Substitutions in a nanobody designed against DinB

The target is the damage-inducible protein DinB from Acidobacteriaceae.

Target sequence: MYVKELPGFGLPTLRAQIMHILNCEAFWIHTLQAAEYQDEDPADWSTIPDARRLQHCVGANTLAYLSGLTDEQLNTETELHFPDGDTAVRTPALILHHVLTHAFHHKGQIVSMCRILGHPAPDTDLNPIR

Starting nanobody, numbered sequentially along the chain: QVQLQESGGGLVQAGGSLRLSCAASGGTISYYKMGWFRQAPGKEREFVAASSSSLGLTYYADSVRGRFTISRDNAKNTVYLEMNSLKPEDTAVYYCAASKRMFSYRLGPEYFDFWGQGTQVTVSS

Here is the predicted structure of the unmutated complex.
Amino acid sequence: MYVKELPGFGLPTLRAQIMHILNCEAFWIHTLQAAEYQDEDPADWSTIPDARRLQHCVGANTLAYLSGLTDEQLNTETELHFPDGDTAVRTPALILHHVLTHAFHHKGQIVSMCRILGHPAPDTDLNPIR
Amino acid sequence: QVQLQESGGGLVQAGGSLRLSCAASGGTISYYKMGWFRQAPGKEREFVAASSSSLGLTYYADSVRGRFTISRDNAKNTVYLEMNSLKPEDTAVYYCAASKRMFSYRLGPEYFDFWGQGTQVTVSS
Repeated sequence: MYVKELPGFGLPTLRAQIMHILNCEAFWIHTLQAAEYQDEDPADWSTIPDARRLQHCVGANTLAYLSGLTDEQLNTETELHFPDGDTAVRTPALILHHVLTHAFHHKGQIVSMCRILGHPAPDTDLNPIR
Repeated sequence: QVQLQESGGGLVQAGGSLRLSCAASGGTISYYKMGWFRQAPGKEREFVAASSSSLGLTYYADSVRGRFTISRDNAKNTVYLEMNSLKPEDTAVYYCAASKRMFSYRLGPEYFDFWGQGTQVTVSS
């Protein structure tokens, strides 16, 4: 199930979906800190227990960033530098919202993939985020 | 980009101790996996120790476990390698390295992206 390919998805396995969510979160946190990040290879984190361990690591890294961030910094524009040499000026608040909405988008795909594979998906709604 | 500069190498008697320092500039070590590697003449560069700041994890090669300690001082943007109970076999050029693959358990030199120039450690009998 975790690595079974489902045609019609751009990320066609549950592993690909989960790894993409985690790598994108880590990428944006590093970018906010002017640090470079290399995506983790799904083959190195190939099982569900591996994915849980990686999520713990990525989440701990995000929380460490947030714990050092003041309300003023959260809403102050910062110049971001991307690997291709492009730049953008954004607030940390906007980037953190992007991380959340990106994760939510892929969570929707994961739920659909679980149903196609014959497994009931857990209820993951977060009220009052509507 | 992160730039790394080692210091603290030298000549020491077997059984002695030495502390290597790796000062980083152009980036904050808190967001990289930091490592120490060594290369003896005629041998391939080999893993010695690594540390991930956000995870609190440290890794050691079997040959140095219990004798060497990797540590960080984030305020000084510096990584250390404390080397105790040194043996002639520890003679090598020691390199500091940083990896953009912060969470990876992979410790081969090909998984590290930024390298210092190296510092010589010589352990005499």

No affinities were measured, and every structure and binding outcome here is a computed prediction.

1. S104->R changed a CDR3 serine whose backbone hydrogen-bonded to the target's E40. With arginine in place, the target was predicted to be engaged far worse than by the starting design. No reliable binding pose emerged. A long, charged side chain may not fit where the loop lies this close to the target, even with an acidic residue nearby.

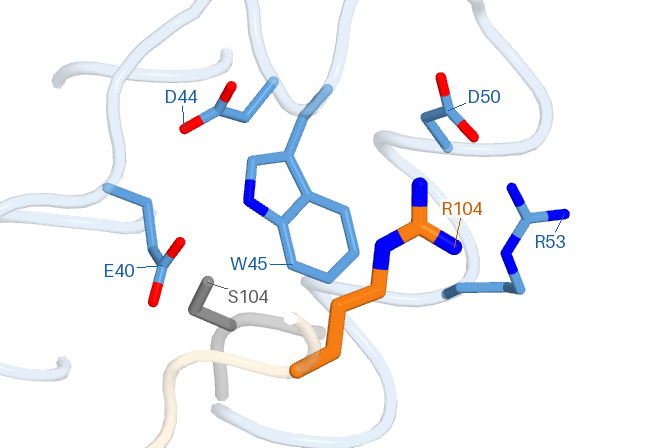
S104->R near target E40, D44, W45, D50 and R53, with the old side chain gray, the new one orange and target residues blue. The close-ups each come from a single predicted structure, whose polar contacts are dashed; only those that persist from model to model count as bonds in the text.

2. S104->A removed the hydroxyl from the same serine, the backbone partner of target E40. This variant, set against the running best, was a far weaker predicted binder, and it could not be placed on the target with confidence. Since alanine is small, bulk cannot explain both results. Serine may help shape the loop through its hydroxyl, although the contacts do not show this.

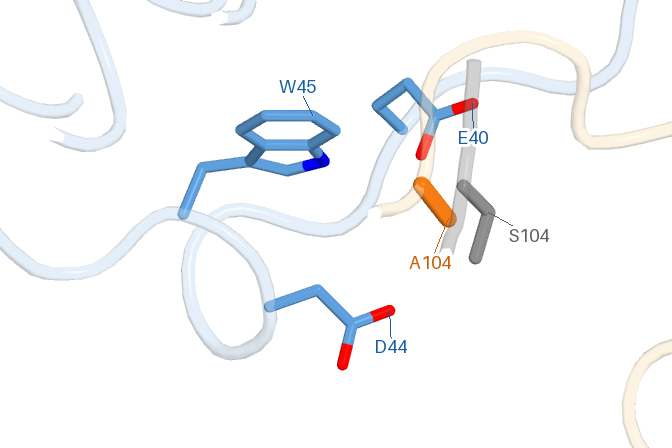
S104->A beside the target's E40, D44 and W45.

3. Y105->P + G108->D altered a CDR3 tyrosine that rested against target D44 and a glycine with no lasting target contact. Once both substitutions were made, the modelled interaction was strengthened, and this became the running best. P105 lay against target W45, D108 found no steady partner, and the binder's S54 gained a hydrogen bond to target N61. Proline may stiffen the loop while offering its ring to the tryptophan, but neither substitution was tested alone.

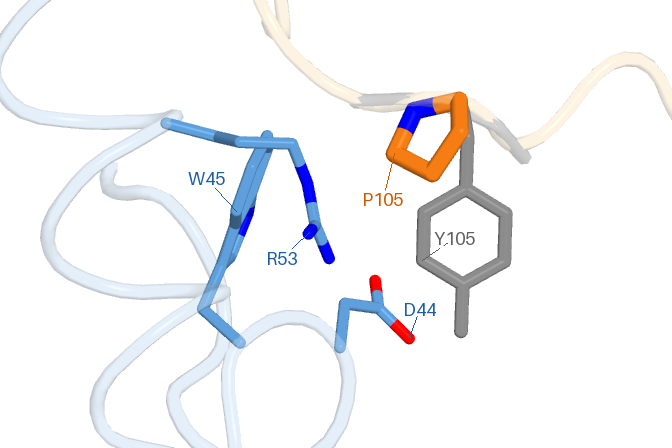
Y105->P with target residues D44, W45 and R53.

4. F103->I replaced the CDR3 phenylalanine that nestled among target A26, Y37, E40, L54, C57, V58 and N61, with its backbone hydrogen-bonded to E40. The bottom line was far poorer predicted binding. There was no dependable pose to inspect. Isoleucine is also hydrophobic, but it is shorter and branches near the backbone, so it probably could not fill this largely nonpolar pocket as a flat ring did.

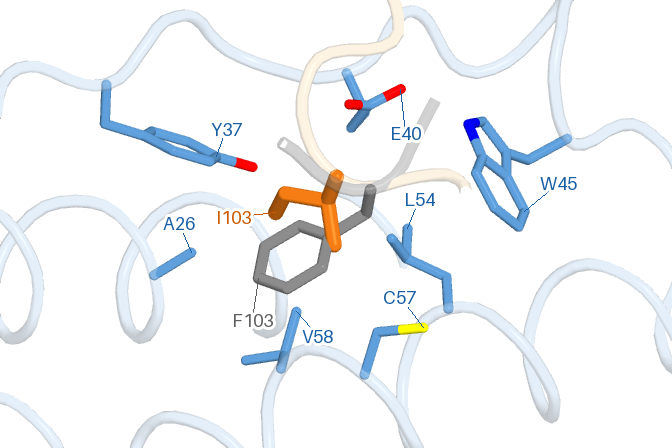
F103->I among the target's A26, Y37, E40, W45, L54, C57 and V58.

5. F114->N changed a residue at the end of CDR3 that only grazed target E36. Carrying it, the binder formed a predicted interaction far weaker than that of the running best. N114 had no stable target contact. In CDR1, Y31 lost its backbone hydrogen bond to target H30, while Y32 lost its contact with target A35 and its hydrogen bond to the backbone of E36. These indirect losses suggest that a nonpolar side chain at 114 helps support the binding loops.

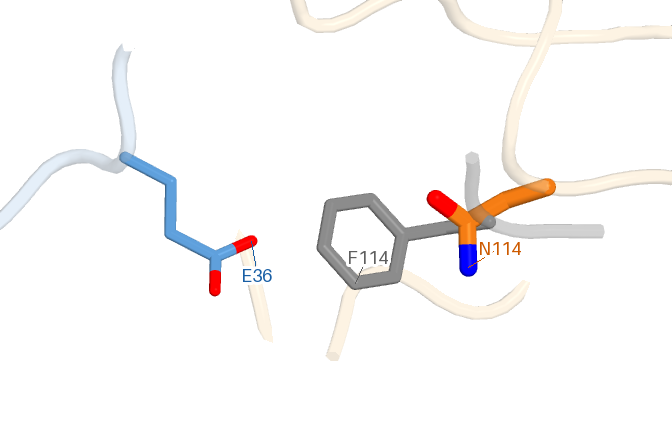
F114->N next to the target's E36.

6. S54->Y put a large ring in place of the CDR2 serine that hydrogen-bonded to target N61. With tyrosine there, the target was expected to be engaged worse than by the running best. The hydrogen bond was gone, and Y54 merely brushed target N61 and A64. Serine's short polar side chain probably suited the spacing to this helix better.

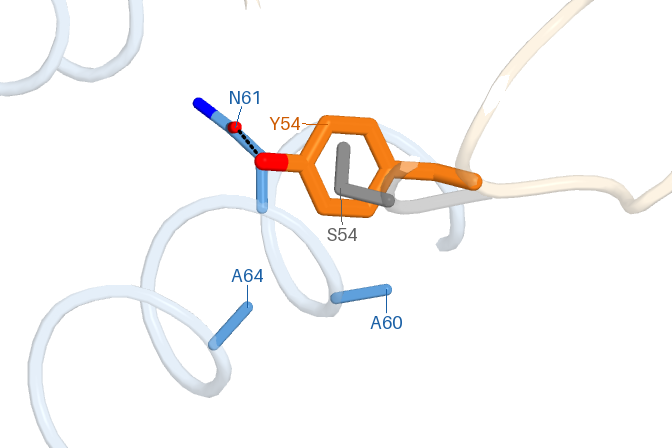
S54->Y alongside target A60, N61 and A64.

7. S104->L returned to the CDR3 serine whose backbone bonded to target E40. Compared with the running best, the leucine variant was computed to be a far weaker binder. It yielded no trustworthy pose. Charged, small and bulky hydrophobic replacements had now all fared badly, which points to a need for serine's combination of small size and a hydroxyl.

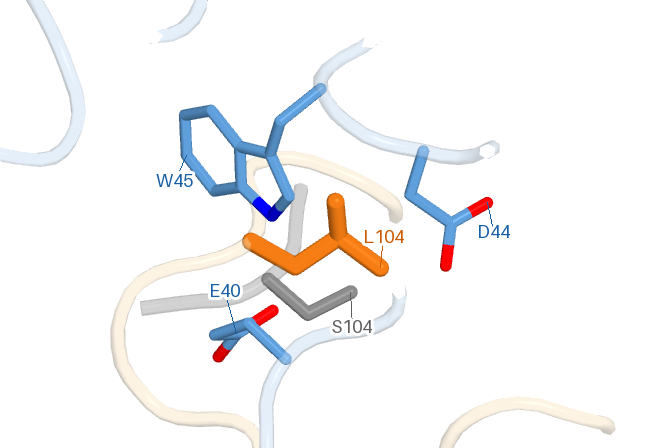
S104->L with the target's E40, D44 and W45.

8. L57->D placed an acid at a CDR2 position where leucine had made no persistent target contact. Once it was made, the predicted interaction was strengthened, and the variant became the running best. D57 formed a salt bridge with target R53, the likely source of the gain. Elsewhere, binder Y31 settled against target N61 and binder P105 against target D44, while binder S54 traded its hydrogen bond to N61 for simple packing.

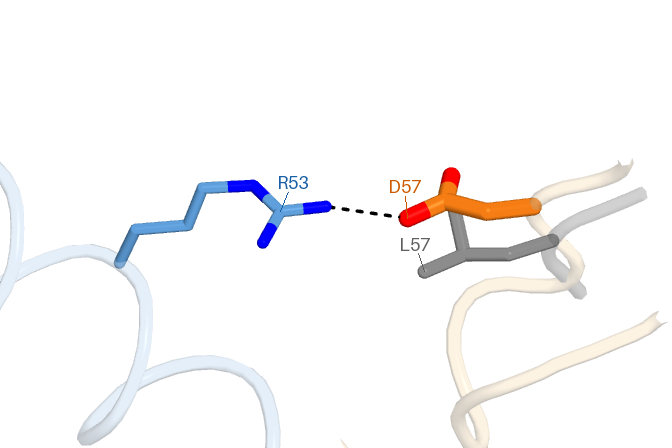
L57->D and the target's R53.

9. Y31->N + D113->N + F114->M spanned CDR1 and CDR3. Y31 had leaned on target H30, Q33, A35 and N61, with a backbone hydrogen bond to H30, while D113 and F114 had only skimmed target Q38 and E36, respectively. The net result was improved predicted binding, and all three were carried forward. N31 kept the backbone bond and the H30 and A35 contacts, N113 hydrogen-bonded to Q38, and M114 had no steady partner on the target. Binder S54 gained contact with target C57, and binder Y32 stopped packing against A35 and E36. The new hydrogen bond may have helped, and methionine may supply nonpolar support that asparagine at 114 could not, but the individual effects cannot be separated.

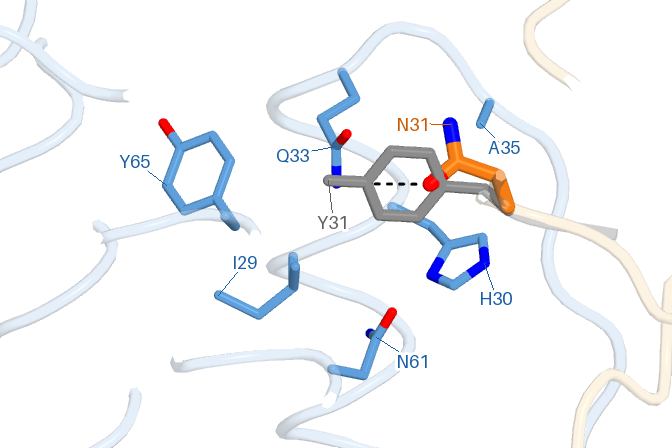
Y31->N amid target I29, H30, Q33, A35, N61 and Y65.

10. S54->G + L55->M + D57->G reworked CDR2, where S54 had touched target C57 and N61, L55 had lain against target H56 and C57, and D57 had paired with target R53. Carrying these, the binder formed a weaker modelled interaction than the running best did. Neither glycine held a target contact, and M55 lay against H56 and A60 of the target. Losing the salt bridge and loosening the loop are both plausible causes.

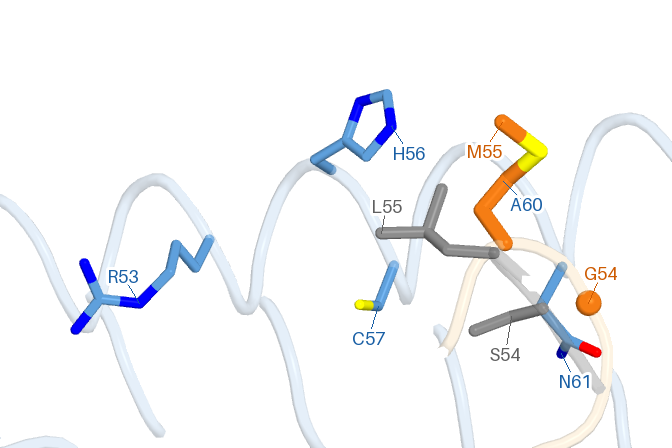
L55->M and S54->G near target R53, H56, C57, A60 and N61.

11. S54->G + R101->K + M102->Y changed the CDR2 serine beside target C57 and N61, a CDR3 arginine resting on target Q38, and a methionine lying against target H30 and N61. With these in place, predicted engagement of the target was far worse than for the running best. No convincing pose was found, so contacts cannot identify the cause. A rigid tyrosine might fit poorly where flexible methionine sat, though either other substitution could have contributed.

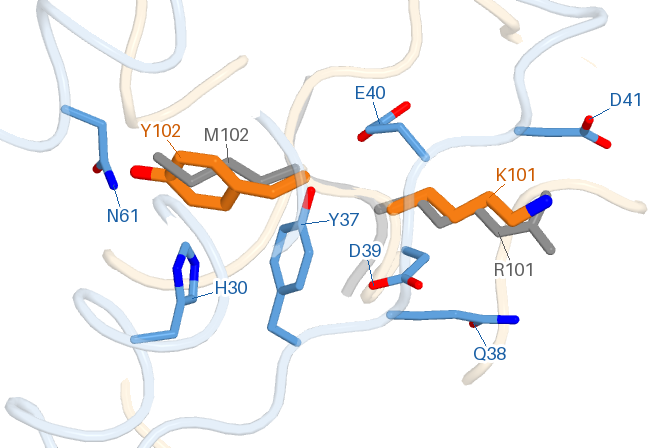
M102->Y and R101->K with target H30, N61 and the stretch from Y37 to D41.

12. R101->G + P105->R + R106->Q replaced CDR3 residues that touched target Q38, target D44 and W45, and target D44, respectively, the last including a salt bridge. Set against the running best, this variant was a far weaker binder in the prediction. Its placement on the target was uncertain. Removing the charge at 106 could have cost the salt bridge, and adding a glycine while losing a proline could have made the loop floppier.

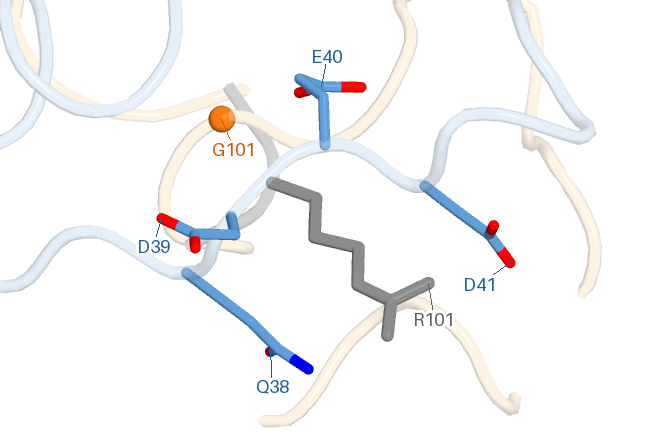
R101->G, overlaid on the earlier design's pose, with target Q38, D39, E40 and D41.

13. Y59->I exchanged a CDR2 tyrosine that made only glancing contact with target R53. After the substitution, the predicted interaction was preserved at about the level of the running best, which stayed unchanged. I59 had no regular contact with the target, so the tyrosine's light touch had probably contributed little.

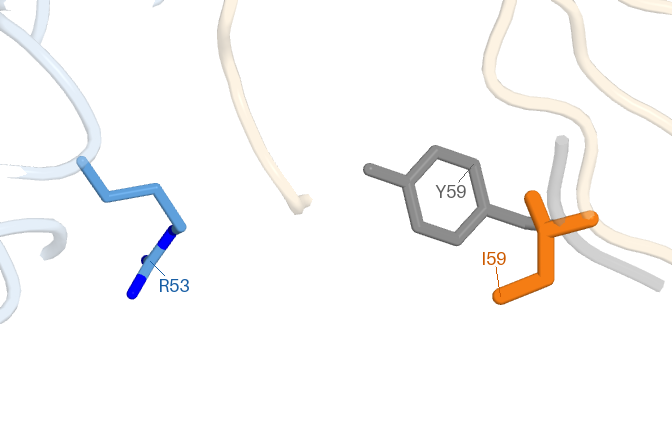
Y59->I shown with target R53.

14. R101->V + F103->Y + R106->E altered the arginine against target Q38, the phenylalanine in the pocket around target Y37 and L54, and the arginine paired with target D44. The upshot was far poorer computed binding. No pose could be assigned reliably. Glutamate at 106 would be expected to repel D44, and tyrosine would bring a hydroxyl into a mostly nonpolar pocket, but neither effect was isolated.

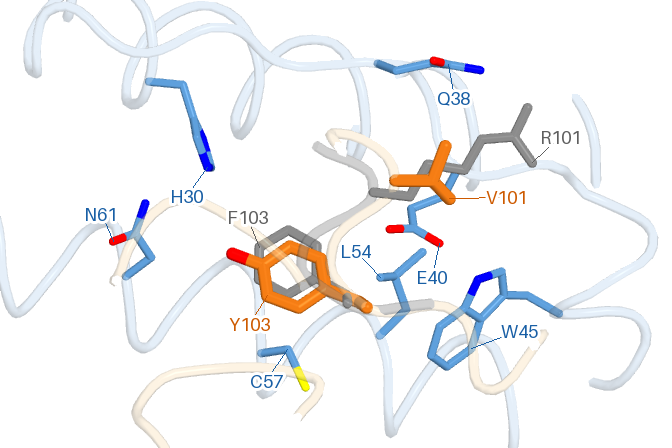
F103->Y and R101->V among target H30, Q38, E40, W45, L54, C57 and N61.

15. K100->Q + M102->N + R106->K also fell within CDR3. K100 had lain along target E36 and Q38, with a salt bridge to the former and a backbone-to-backbone hydrogen bond with the latter. M102 had touched target H30 and N61, and R106 had formed a salt bridge with target D44. Carrying these substitutions, the binder had a predicted interaction far weaker than that of the running best. Q100 kept the packing and backbone bond but offered E36 only a hydrogen bond. N102 scarcely reached target H30 and E40, and K106 just grazed D44. Binder N31 lost its hold on H30 and touched target Q33, binder F103 picked up H30, and binder S54 lost target C57. The missing salt bridges and methionine packing probably added up, and keeping a positive charge at 106 did not preserve its bridge here.

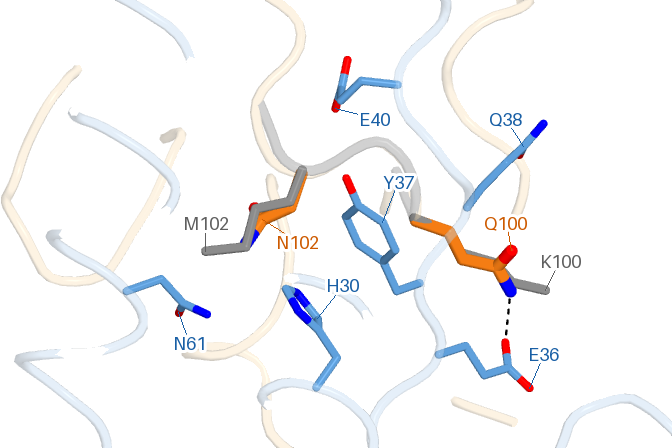
K100->Q and M102->N beside target H30, E36, Y37, Q38, E40 and N61.

16. R101->Y + F103->M + S104->V replaced the arginine on target Q38, the pocket-filling phenylalanine and the adjacent serine, the latter two both bonded through their backbones to target E40. With this set in place, the target was predicted to be engaged far worse than by the running best. The variant had no well-defined pose. That agrees with the earlier single substitutions at 103 and 104, and it leaves the effect of Y101 unknown.

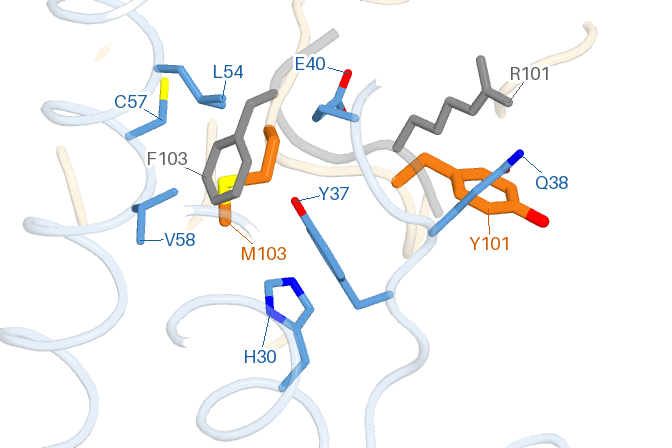
F103->M and R101->Y with target H30, Y37, Q38, E40, L54, C57 and V58.

17. Y59->F took the hydroxyl off the CDR2 tyrosine that lightly touched target R53. The variant, set against the running best, was a roughly equivalent predicted binder and was not carried forward. F59 made no sustained target contact. Together with the isoleucine result, this suggests that neither the hydroxyl nor the ring mattered much.

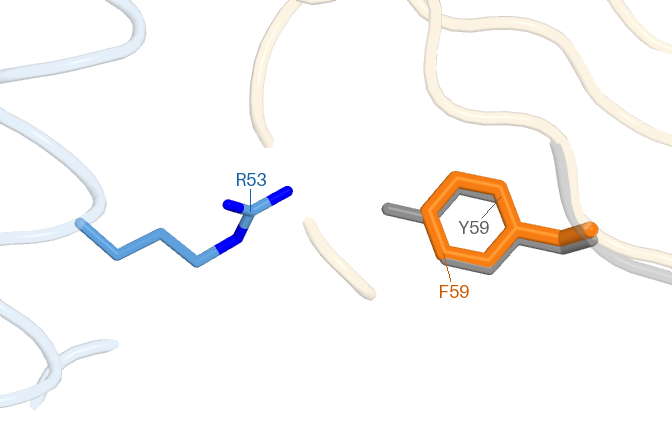
Y59->F and target residue R53.

18. S52->N + F112->Y changed a CDR2 residue and a CDR3 residue, neither in steady contact with the target. Once both were made, the modelled interaction remained about the same, and the running best was retained. N52 and Y112 likewise found no lasting partner, which probably explains why these modest changes were tolerated.

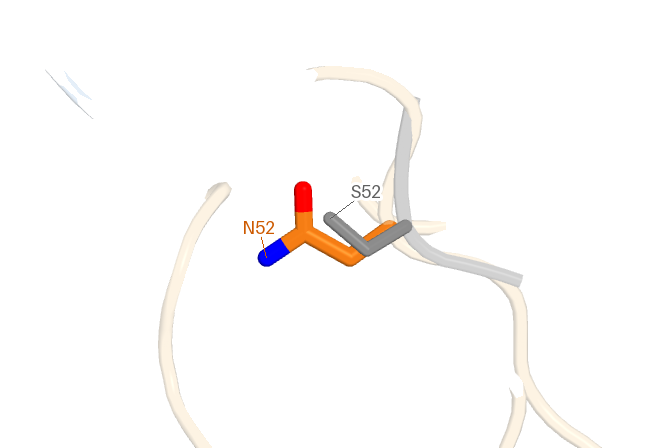
S52->N, with no target residue close enough to be drawn.

The best design overall came from trial 9 and was predicted to bind far better than the starting nanobody, with a confidently modelled interface. It carried Y31->N + L57->D + Y105->P + G108->D + D113->N + F114->M.

Final sequence: QVQLQESGGGLVQAGGSLRLSCAASGGTISNYKMGWFRQAPGKEREFVAASSSSLGDTYYADSVRGRFTISRDNAKNTVYLEMNSLKPEDTAVYYCAASKRMFSPRLDPEYFNMWGQGTQVTVSS

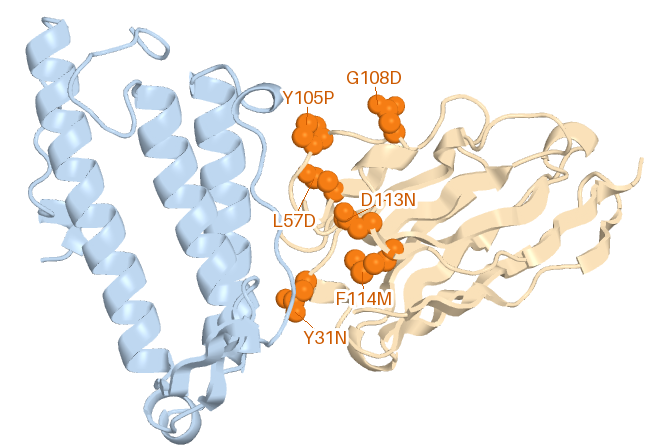
The whole final complex, with the target pale blue, the binder pale orange and side chains that differ from the start as orange spheres.

Against this target, the predictions favor an interface built around the binder's CDR3. The clearest preferences are phenylalanine at 103, in the pocket lined by target A26, Y37, L54, C57 and V58, and serine at 104, with both backbones bonded to target E40. Around that core they favor complementary charges: binder K100 against target E36, binder R106 against target D44, and binder D57 against target R53. Of these, only the aspartate was tested by itself.

The favored design also has methionine at 102 against target H30 and N61, proline at 105 against target D44 and W45, and asparagine at 113 hydrogen-bonded to target Q38, though the evidence for each comes from combined substitutions. A small polar residue seems to suit binder position 54, and a sizeable nonpolar one position 114. CDR1 adds hydrogen bonds to target H30 and the backbone of target E36.

The predictions argue against replacing the binder's F103 or S104, putting tyrosine at 54 or asparagine at 114, and making combined changes that remove the salt bridges. Binder positions 52, 59 and 112 accepted the substitutions tried, with no clear gain or loss in predicted binding.